# Tuning a minibinder against a BNR repeat protein

The target was a BNR repeat-containing family member from Peptostreptococcaceae, possibly a single domain of the full protein. Its binding site combined strands carrying aromatic, aliphatic and acidic side chains with loops rich in charged residues.

Target sequence: MGFINEIRTVIRKSSGDILVFYINEKRLFLREFIKNEGWNNEKQIINNVVDNQFNIQIDDEDNIYGIANIENGKIVYIYTDENKDIKYKKLFDYNNEKYILINPHVIKKKSNVYIIYYIQDVRDTRIWAIFSHYFDGEKWSESSIDFIVSYPVVNPFFINFSSDNLNIFYFNKVNEVEEIYLSRFNSLNKFWTEPEQLTSTNNKKIYLNVLQDDMNFYHITWSEFVNENLVVKYMNGYLKDSFKSKSDVVSLSEKSNCSFPTLIKTGKTLWNVWTQMNKLYNCYSFDNGKTWSEVNLDNKSIDINFIRYKFRSNNIDDLKNFKLDTTFGTSYPKISFIGFENIRKDG

Starting minibinder, 91 residues: SLVEKIKKYIKENKFKKVMYYVFKKDFSKEEADEIVKSLKEEAKKLRADAKKNKLKKKYLLQAIDTMMSIYYKHGKNTEELEKLKKEVQAQ

Nothing here was measured in a lab: both the structures and the binding effects were computed.

Each step made one or more substitutions in the parent, meaning the best design up to that point.

## 1. Tyr72 to Lys

Changing Tyr72 to Lys in the binder's helix 4 had a positive predicted effect, and the variant became the parent. Both side chains lay against target Asp124 and Arg126. A flexible, positive lysine may have suited the aspartate, but the unchanged contacts did not explain the gain.

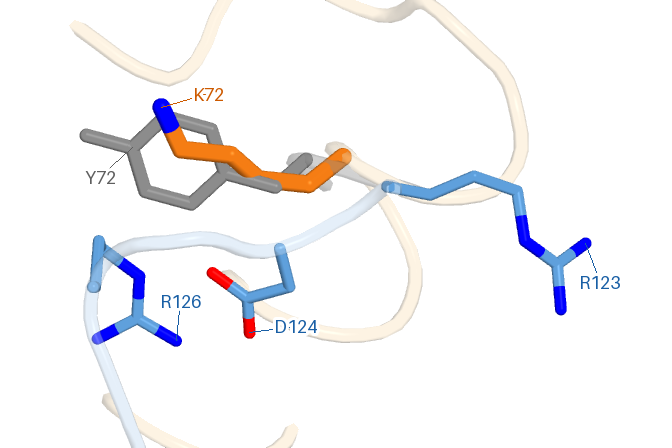
Tyr72 to Lys, with the old side chain in gray, the new one in orange, and target Arg123, Asp124 and Arg126 in blue. Throughout, dashed lines are the polar contacts of just the one model drawn; a bond that most other predictions lack is treated as absent in the text.

## 2. Met19 to Trp

Met19 to Trp, in helix 2, was predicted to diminish binding and was dropped. Tryptophan touched the same hydrophobic target residues as methionine, Ile127 and Phe147. Its rigid ring reached no new partner and perhaps fitted less comfortably in this parent.

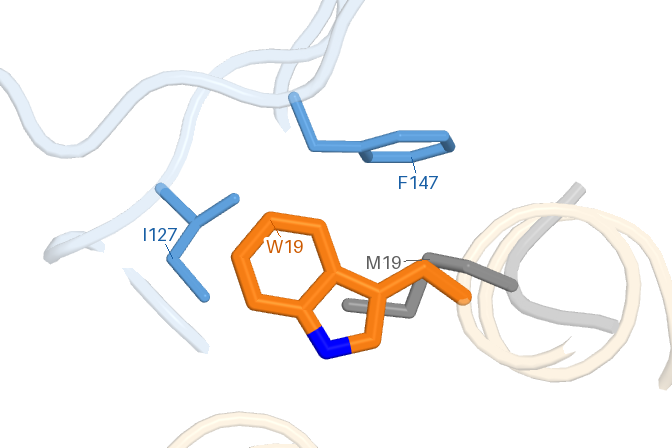
Met19 to Trp beside target Ile127 and Phe147.

## 3. Lys16 to Leu and Met19 to Trp

Together, Lys16 to Leu and Met19 to Trp came out ahead in the prediction, and both were carried forward. Lys16, also in helix 2, had hydrogen-bonded to the backbone of target Ile145, whereas leucine rested on target Pro195, a natural partner for a nonpolar side chain. Trp19 stayed on target Ile127 and Phe147, and binder Tyr20 gained contact with target Ser144.

Only Leu16 separated this variant from that of step 2, so it accounted for the turnaround. Whether tryptophan helped alongside it remained unknown.

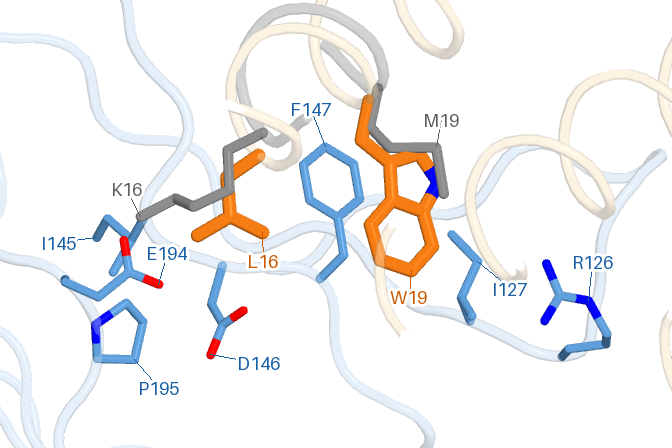
Lys16 to Leu and Met19 to Trp, with target residues including Ile127, Ile145, Phe147 and Pro195.

## 4. Leu16 to Tyr and Gln89 to Lys

Predicted affinity was far lower with Leu16 to Tyr plus Gln89 to Lys, so the parent stood. Tyr16 leaned on target Glu194 and Pro195 and made a backbone hydrogen bond with target Ser144. In helix 5, Gln89 had only grazed target Asn175 and Glu176, while lysine formed a salt bridge with the latter.

Elsewhere, binder Phe23 lost contact with target Ala129, binder Lys58 its salt bridge to target Glu194, and binder Ser69 its hydrogen bond to target Arg126. These losses may have outweighed the gains, though neither substitution could be singled out.

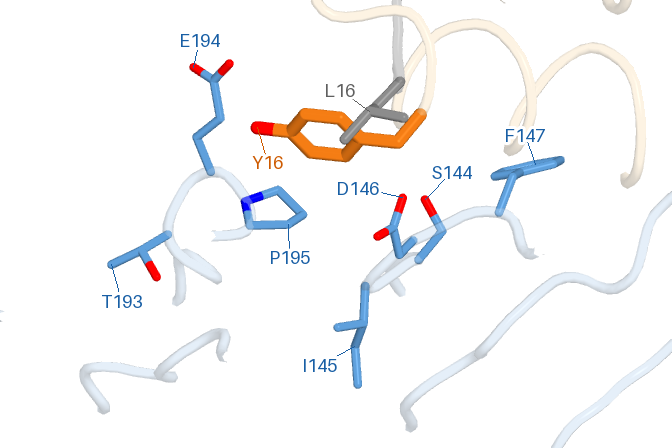
Leu16 to Tyr among target residues including Ser144, Glu194 and Pro195.

## 5. Glu42 to Gln and Asn77 to Ser

Pairing Glu42 to Gln in helix 3 with Asn77 to Ser in a loop was predicted to destabilize the complex, and neither was kept. These positions had no lasting contact with the target before or after, so the interface offered no explanation.

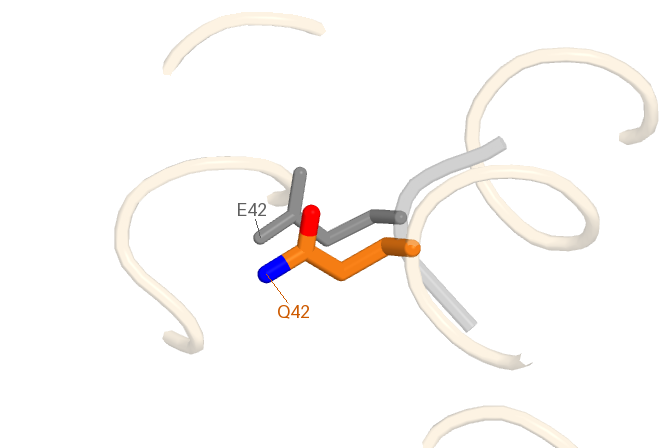
Glu42 to Gln, with no target residue near enough to show.

## 6. Glu42 to Gln

Alone, Glu42 to Gln also came out behind in the prediction, so a setback did not require Ser77. The residue still made no sustained target contact, yet binder Tyr20 lost its hydrogen bond to target Glu142. Binder Lys72 came near the like charge of target Arg126, and binder Lys73 met target Asp121. Removing the glutamate's charge may have acted indirectly, through the binder's fold.

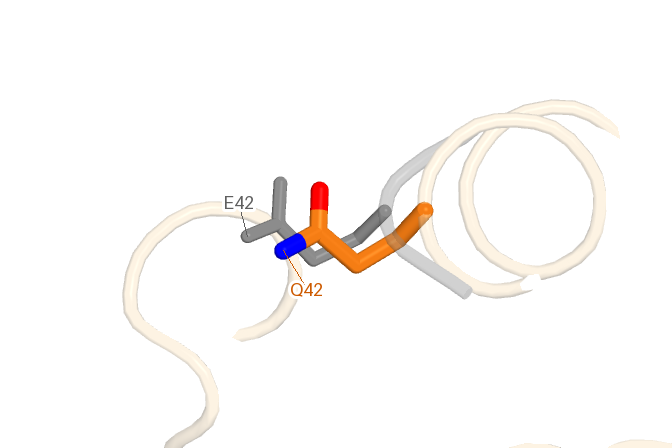
Glu42 to Gln, too far from the target for any of its residues to appear.

## 7. Lys73 to Glu

The predicted effect of Lys73 to Glu, in helix 4, was strongly negative. Lysine had lain against target Arg123 despite their shared positive charge, so reversing it might have looked attractive. However, the variant could not be placed reliably on the target. Repulsion from nearby target Asp121 was one possible cause.

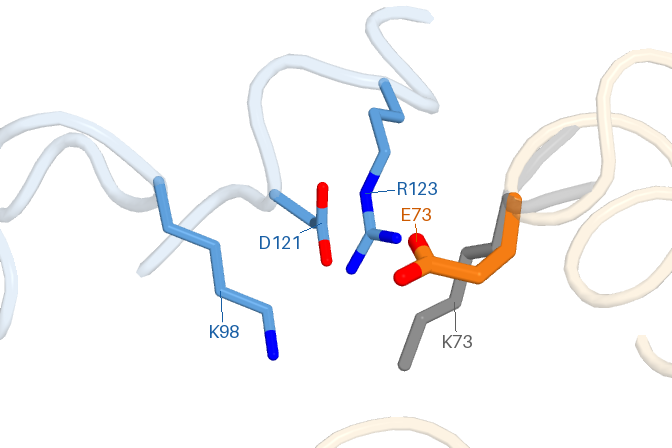
Lys73 to Glu overlaid on the parent's pose, with target Lys98, Asp121 and Arg123.

## 8. Lys73 to Arg

With Lys73 to Arg, predicted affinity was lower, and lysine stayed. Arginine remained against target Arg123 and added a salt bridge to target Asp121, while binder Lys72 drew close to target Arg126. Positive charge alone was evidently not enough, perhaps because the bulkier group sat poorly beside another arginine.

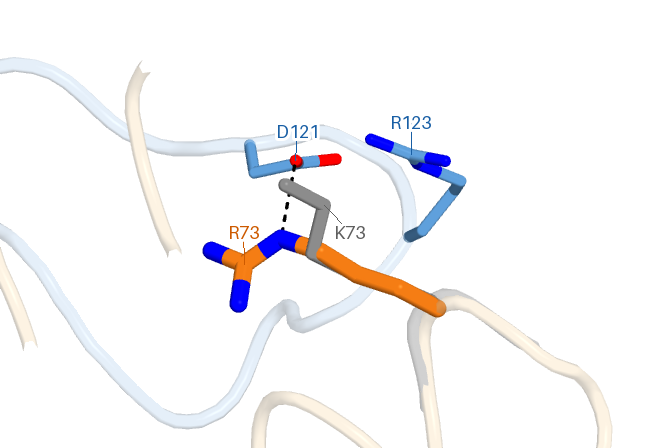
Lys73 to Arg next to target Asp121 and Arg123.

## 9. Leu16 to Met

Leu16 to Met was predicted to diminish binding and was set aside. Methionine left target Pro195 for Asp146 and Phe147, and binder Tyr20 lost its hydrogen bond to target Glu142. Leucine's compact, branched shape may have mattered more than hydrophobicity alone.

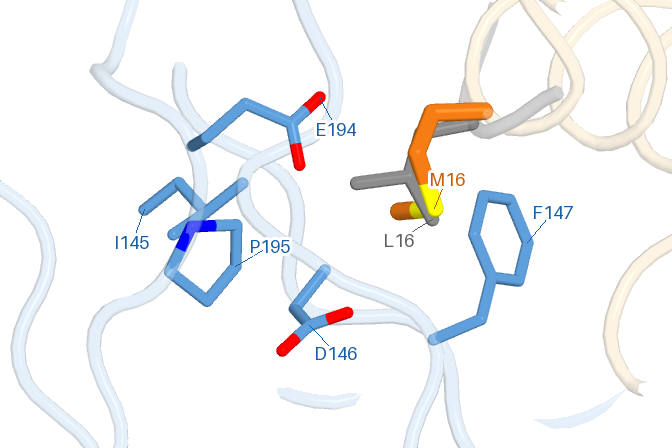
Leu16 to Met, with target residues including Asp146, Phe147 and Pro195.

## 10. Lys72 to Asn

Lys72 to Asn came out about level in the prediction, leaving the parent in place. Asparagine kept touching target Asp124 and hydrogen-bonded to it, but gave up contact with target Arg126. The trade may have balanced out, suggesting that this position did not need a positive charge.

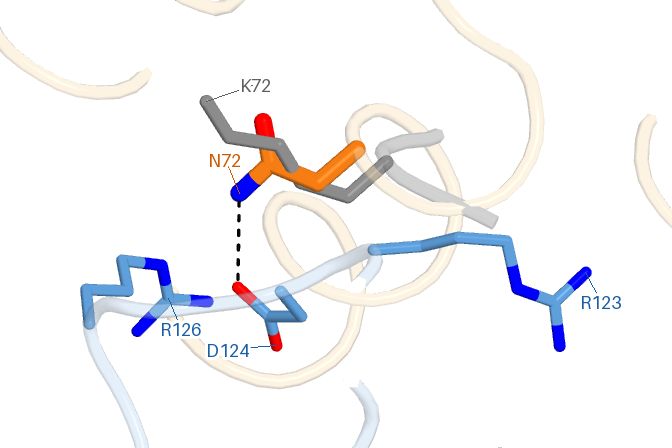
Lys72 to Asn alongside target Arg123, Asp124 and Arg126.

## 11. Lys85 to Asp

In helix 5, Lys85 to Asp was predicted to destabilize the complex severely. Lysine had been near positive target Arg126, but aspartate ended up near negative target Glu176, apparently exchanging one repulsion for another.

Binder Phe23 also lost target Ala129 and Phe147, and binder Asp26 lost its salt bridge to target Arg123. New contacts from binder Leu16, Trp19 and Gln62 to target Asp146, Ala129 and Phe147, respectively, seemed not to compensate.

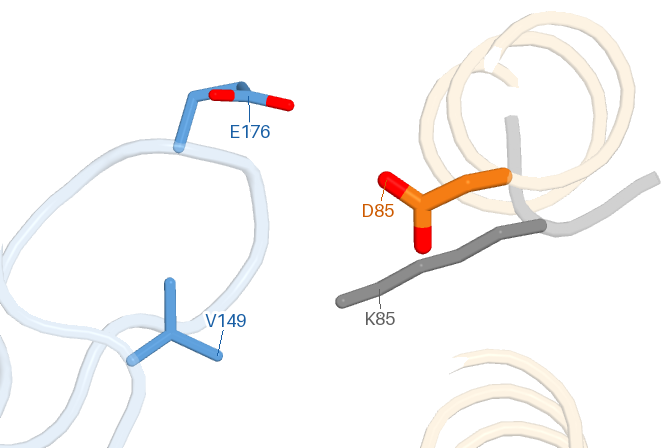
Lys85 to Asp with target Val149 and Glu176.

## 12. Tyr20 to Phe

Tyr20 to Phe, in helix 2, fell far behind in the prediction. The ring still met target Phe131, Glu142 and Ser144, and now Ser143, but without a hydroxyl it could not hydrogen-bond to Glu142. Binder Ser69 also lost its hydrogen bond to target Arg126, while binder Lys72 approached that arginine and binder Lys73 touched target Asp121. The hydroxyl plausibly helped seat the ring at a spot that was part aromatic, part polar.

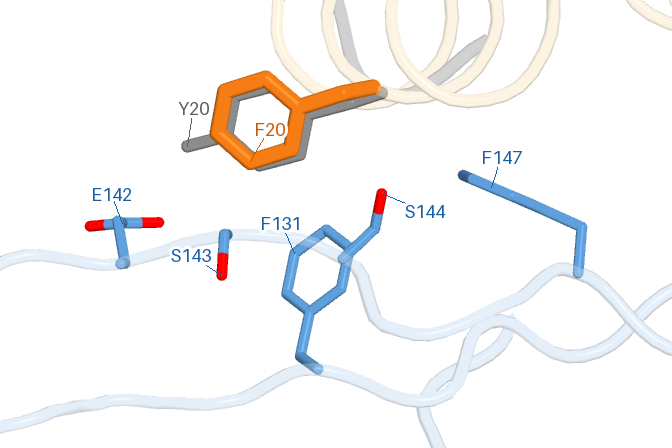
Tyr20 to Phe near target Phe131, Glu142, Ser143, Ser144 and Phe147.

## 13. Lys24 to Leu and Lys72 to Leu

Combining Lys24 to Leu with Lys72 to Leu had a negative predicted effect, so both lysines remained. In helix 2, Leu24 touched target Phe131 in place of lysine's salt bridge to target Glu142, and binder Tyr20 stopped resting against that glutamate. Leu72 retained target Asp124 and Arg126. The lost salt bridge was a reasonable suspect, but neither substitution was tested alone.

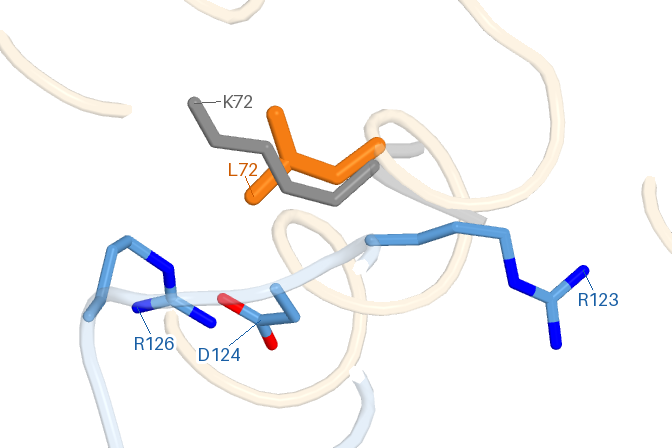
Lys72 to Leu beside target Arg123, Asp124 and Arg126.

## 14. Thr66 to Ile

Thr66 to Ile, in helix 4, was predicted to boost binding and joined the parent. Neither side chain consistently touched the target. Binder Lys73 gained contact with target Asp121 and binder Lys72 neared target Arg126, while binder Tyr20 left target Ser144 and binder Ser69 lost its hydrogen bond to Arg126. These mixed shifts did not explain the gain, though isoleucine may have improved packing within the binder.

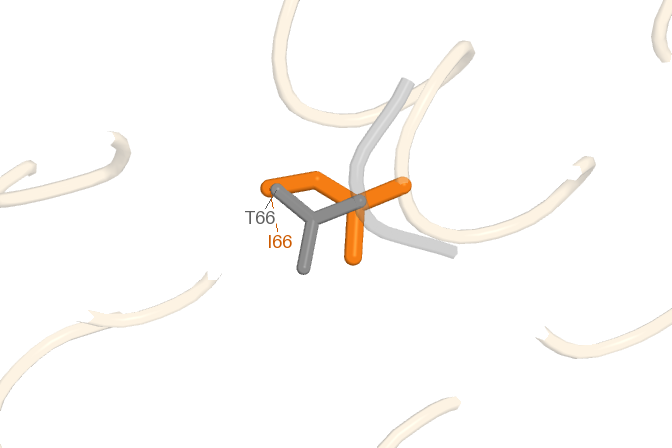
Thr66 to Ile, with no target residue close enough to draw.

## 15. Lys85 to Asp

On the parent carrying Ile66, Lys85 to Asp again gave much lower predicted affinity and was discarded. As before, a like-charge pairing with target Arg126 gave way to one with target Glu176. This time binder Leu16 lost target Pro195. Because the distant losses differed between the attempts, repulsion from Glu176 seemed the likelier common cause.

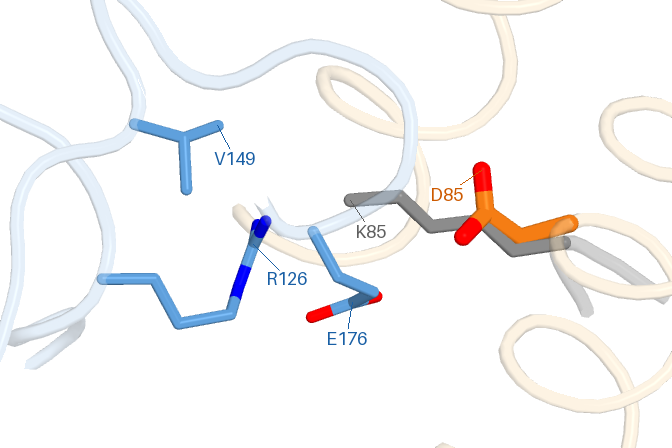
Lys85 to Asp with target Arg126, Val149 and Glu176.

## What this target wants from a binder

The best design came from step 14 and carried Lys16 to Leu, Met19 to Trp, Thr66 to Ile and Tyr72 to Lys. It came out far ahead of the start in the prediction, with a confidently modelled interface.

Final sequence: SLVEKIKKYIKENKFLKVWYYVFKKDFSKEEADEIVKSLKEEAKKLRADAKKNKLKKKYLLQAIDIMMSIYKKHGKNTEELEKLKKEVQAQ

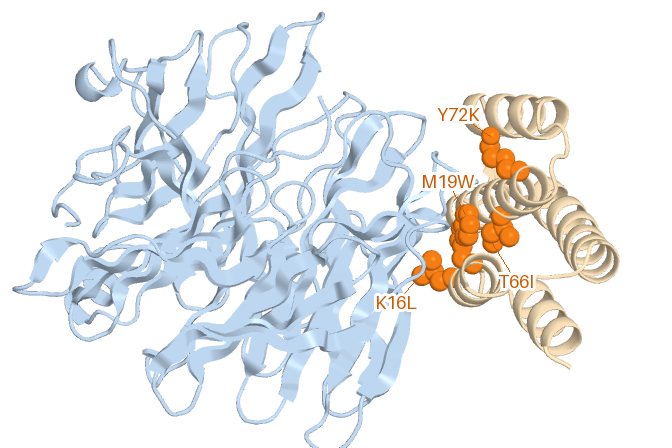
The final complex, with the target pale blue, the binder pale orange, and side chains that differ from the start as orange spheres.

The predictions favored a hydrophobic face on binder helix 2. Phe23, never varied, sat among target Tyr99, Ile119, Ala129, Phe131 and Phe147. Leucine did best at position 16, against target Pro195, and Trp19 covered target Ile127 and Phe147 without proven benefit of its own. Position 20 strongly preferred tyrosine to phenylalanine, although the final model showed it only against target Phe131, without the hydrogen bond.

Around that face, the favored design was polar. Binder Lys24 formed a salt bridge with target Glu142, binder Asp26 with target Lys98 and Arg123, and binder Lys58 with target Glu194. Along helix 4, Asp65 and Met68 engaged target Arg126, and Ser69 hydrogen-bonded to target Asp124. The predictions preferred lysine or asparagine at binder position 72 and lysine at 73 and 85, along with Glu42 and Ile66 outside the contact surface.

They argued most strongly against acidic residues at binder positions 73 and 85, removing the Tyr20 hydroxyl, and combining Tyr16 with Lys89. On this surface of mixed charges, reversing an apparently repulsive charge was costly in the predictions, and an added salt bridge did not guarantee a gain.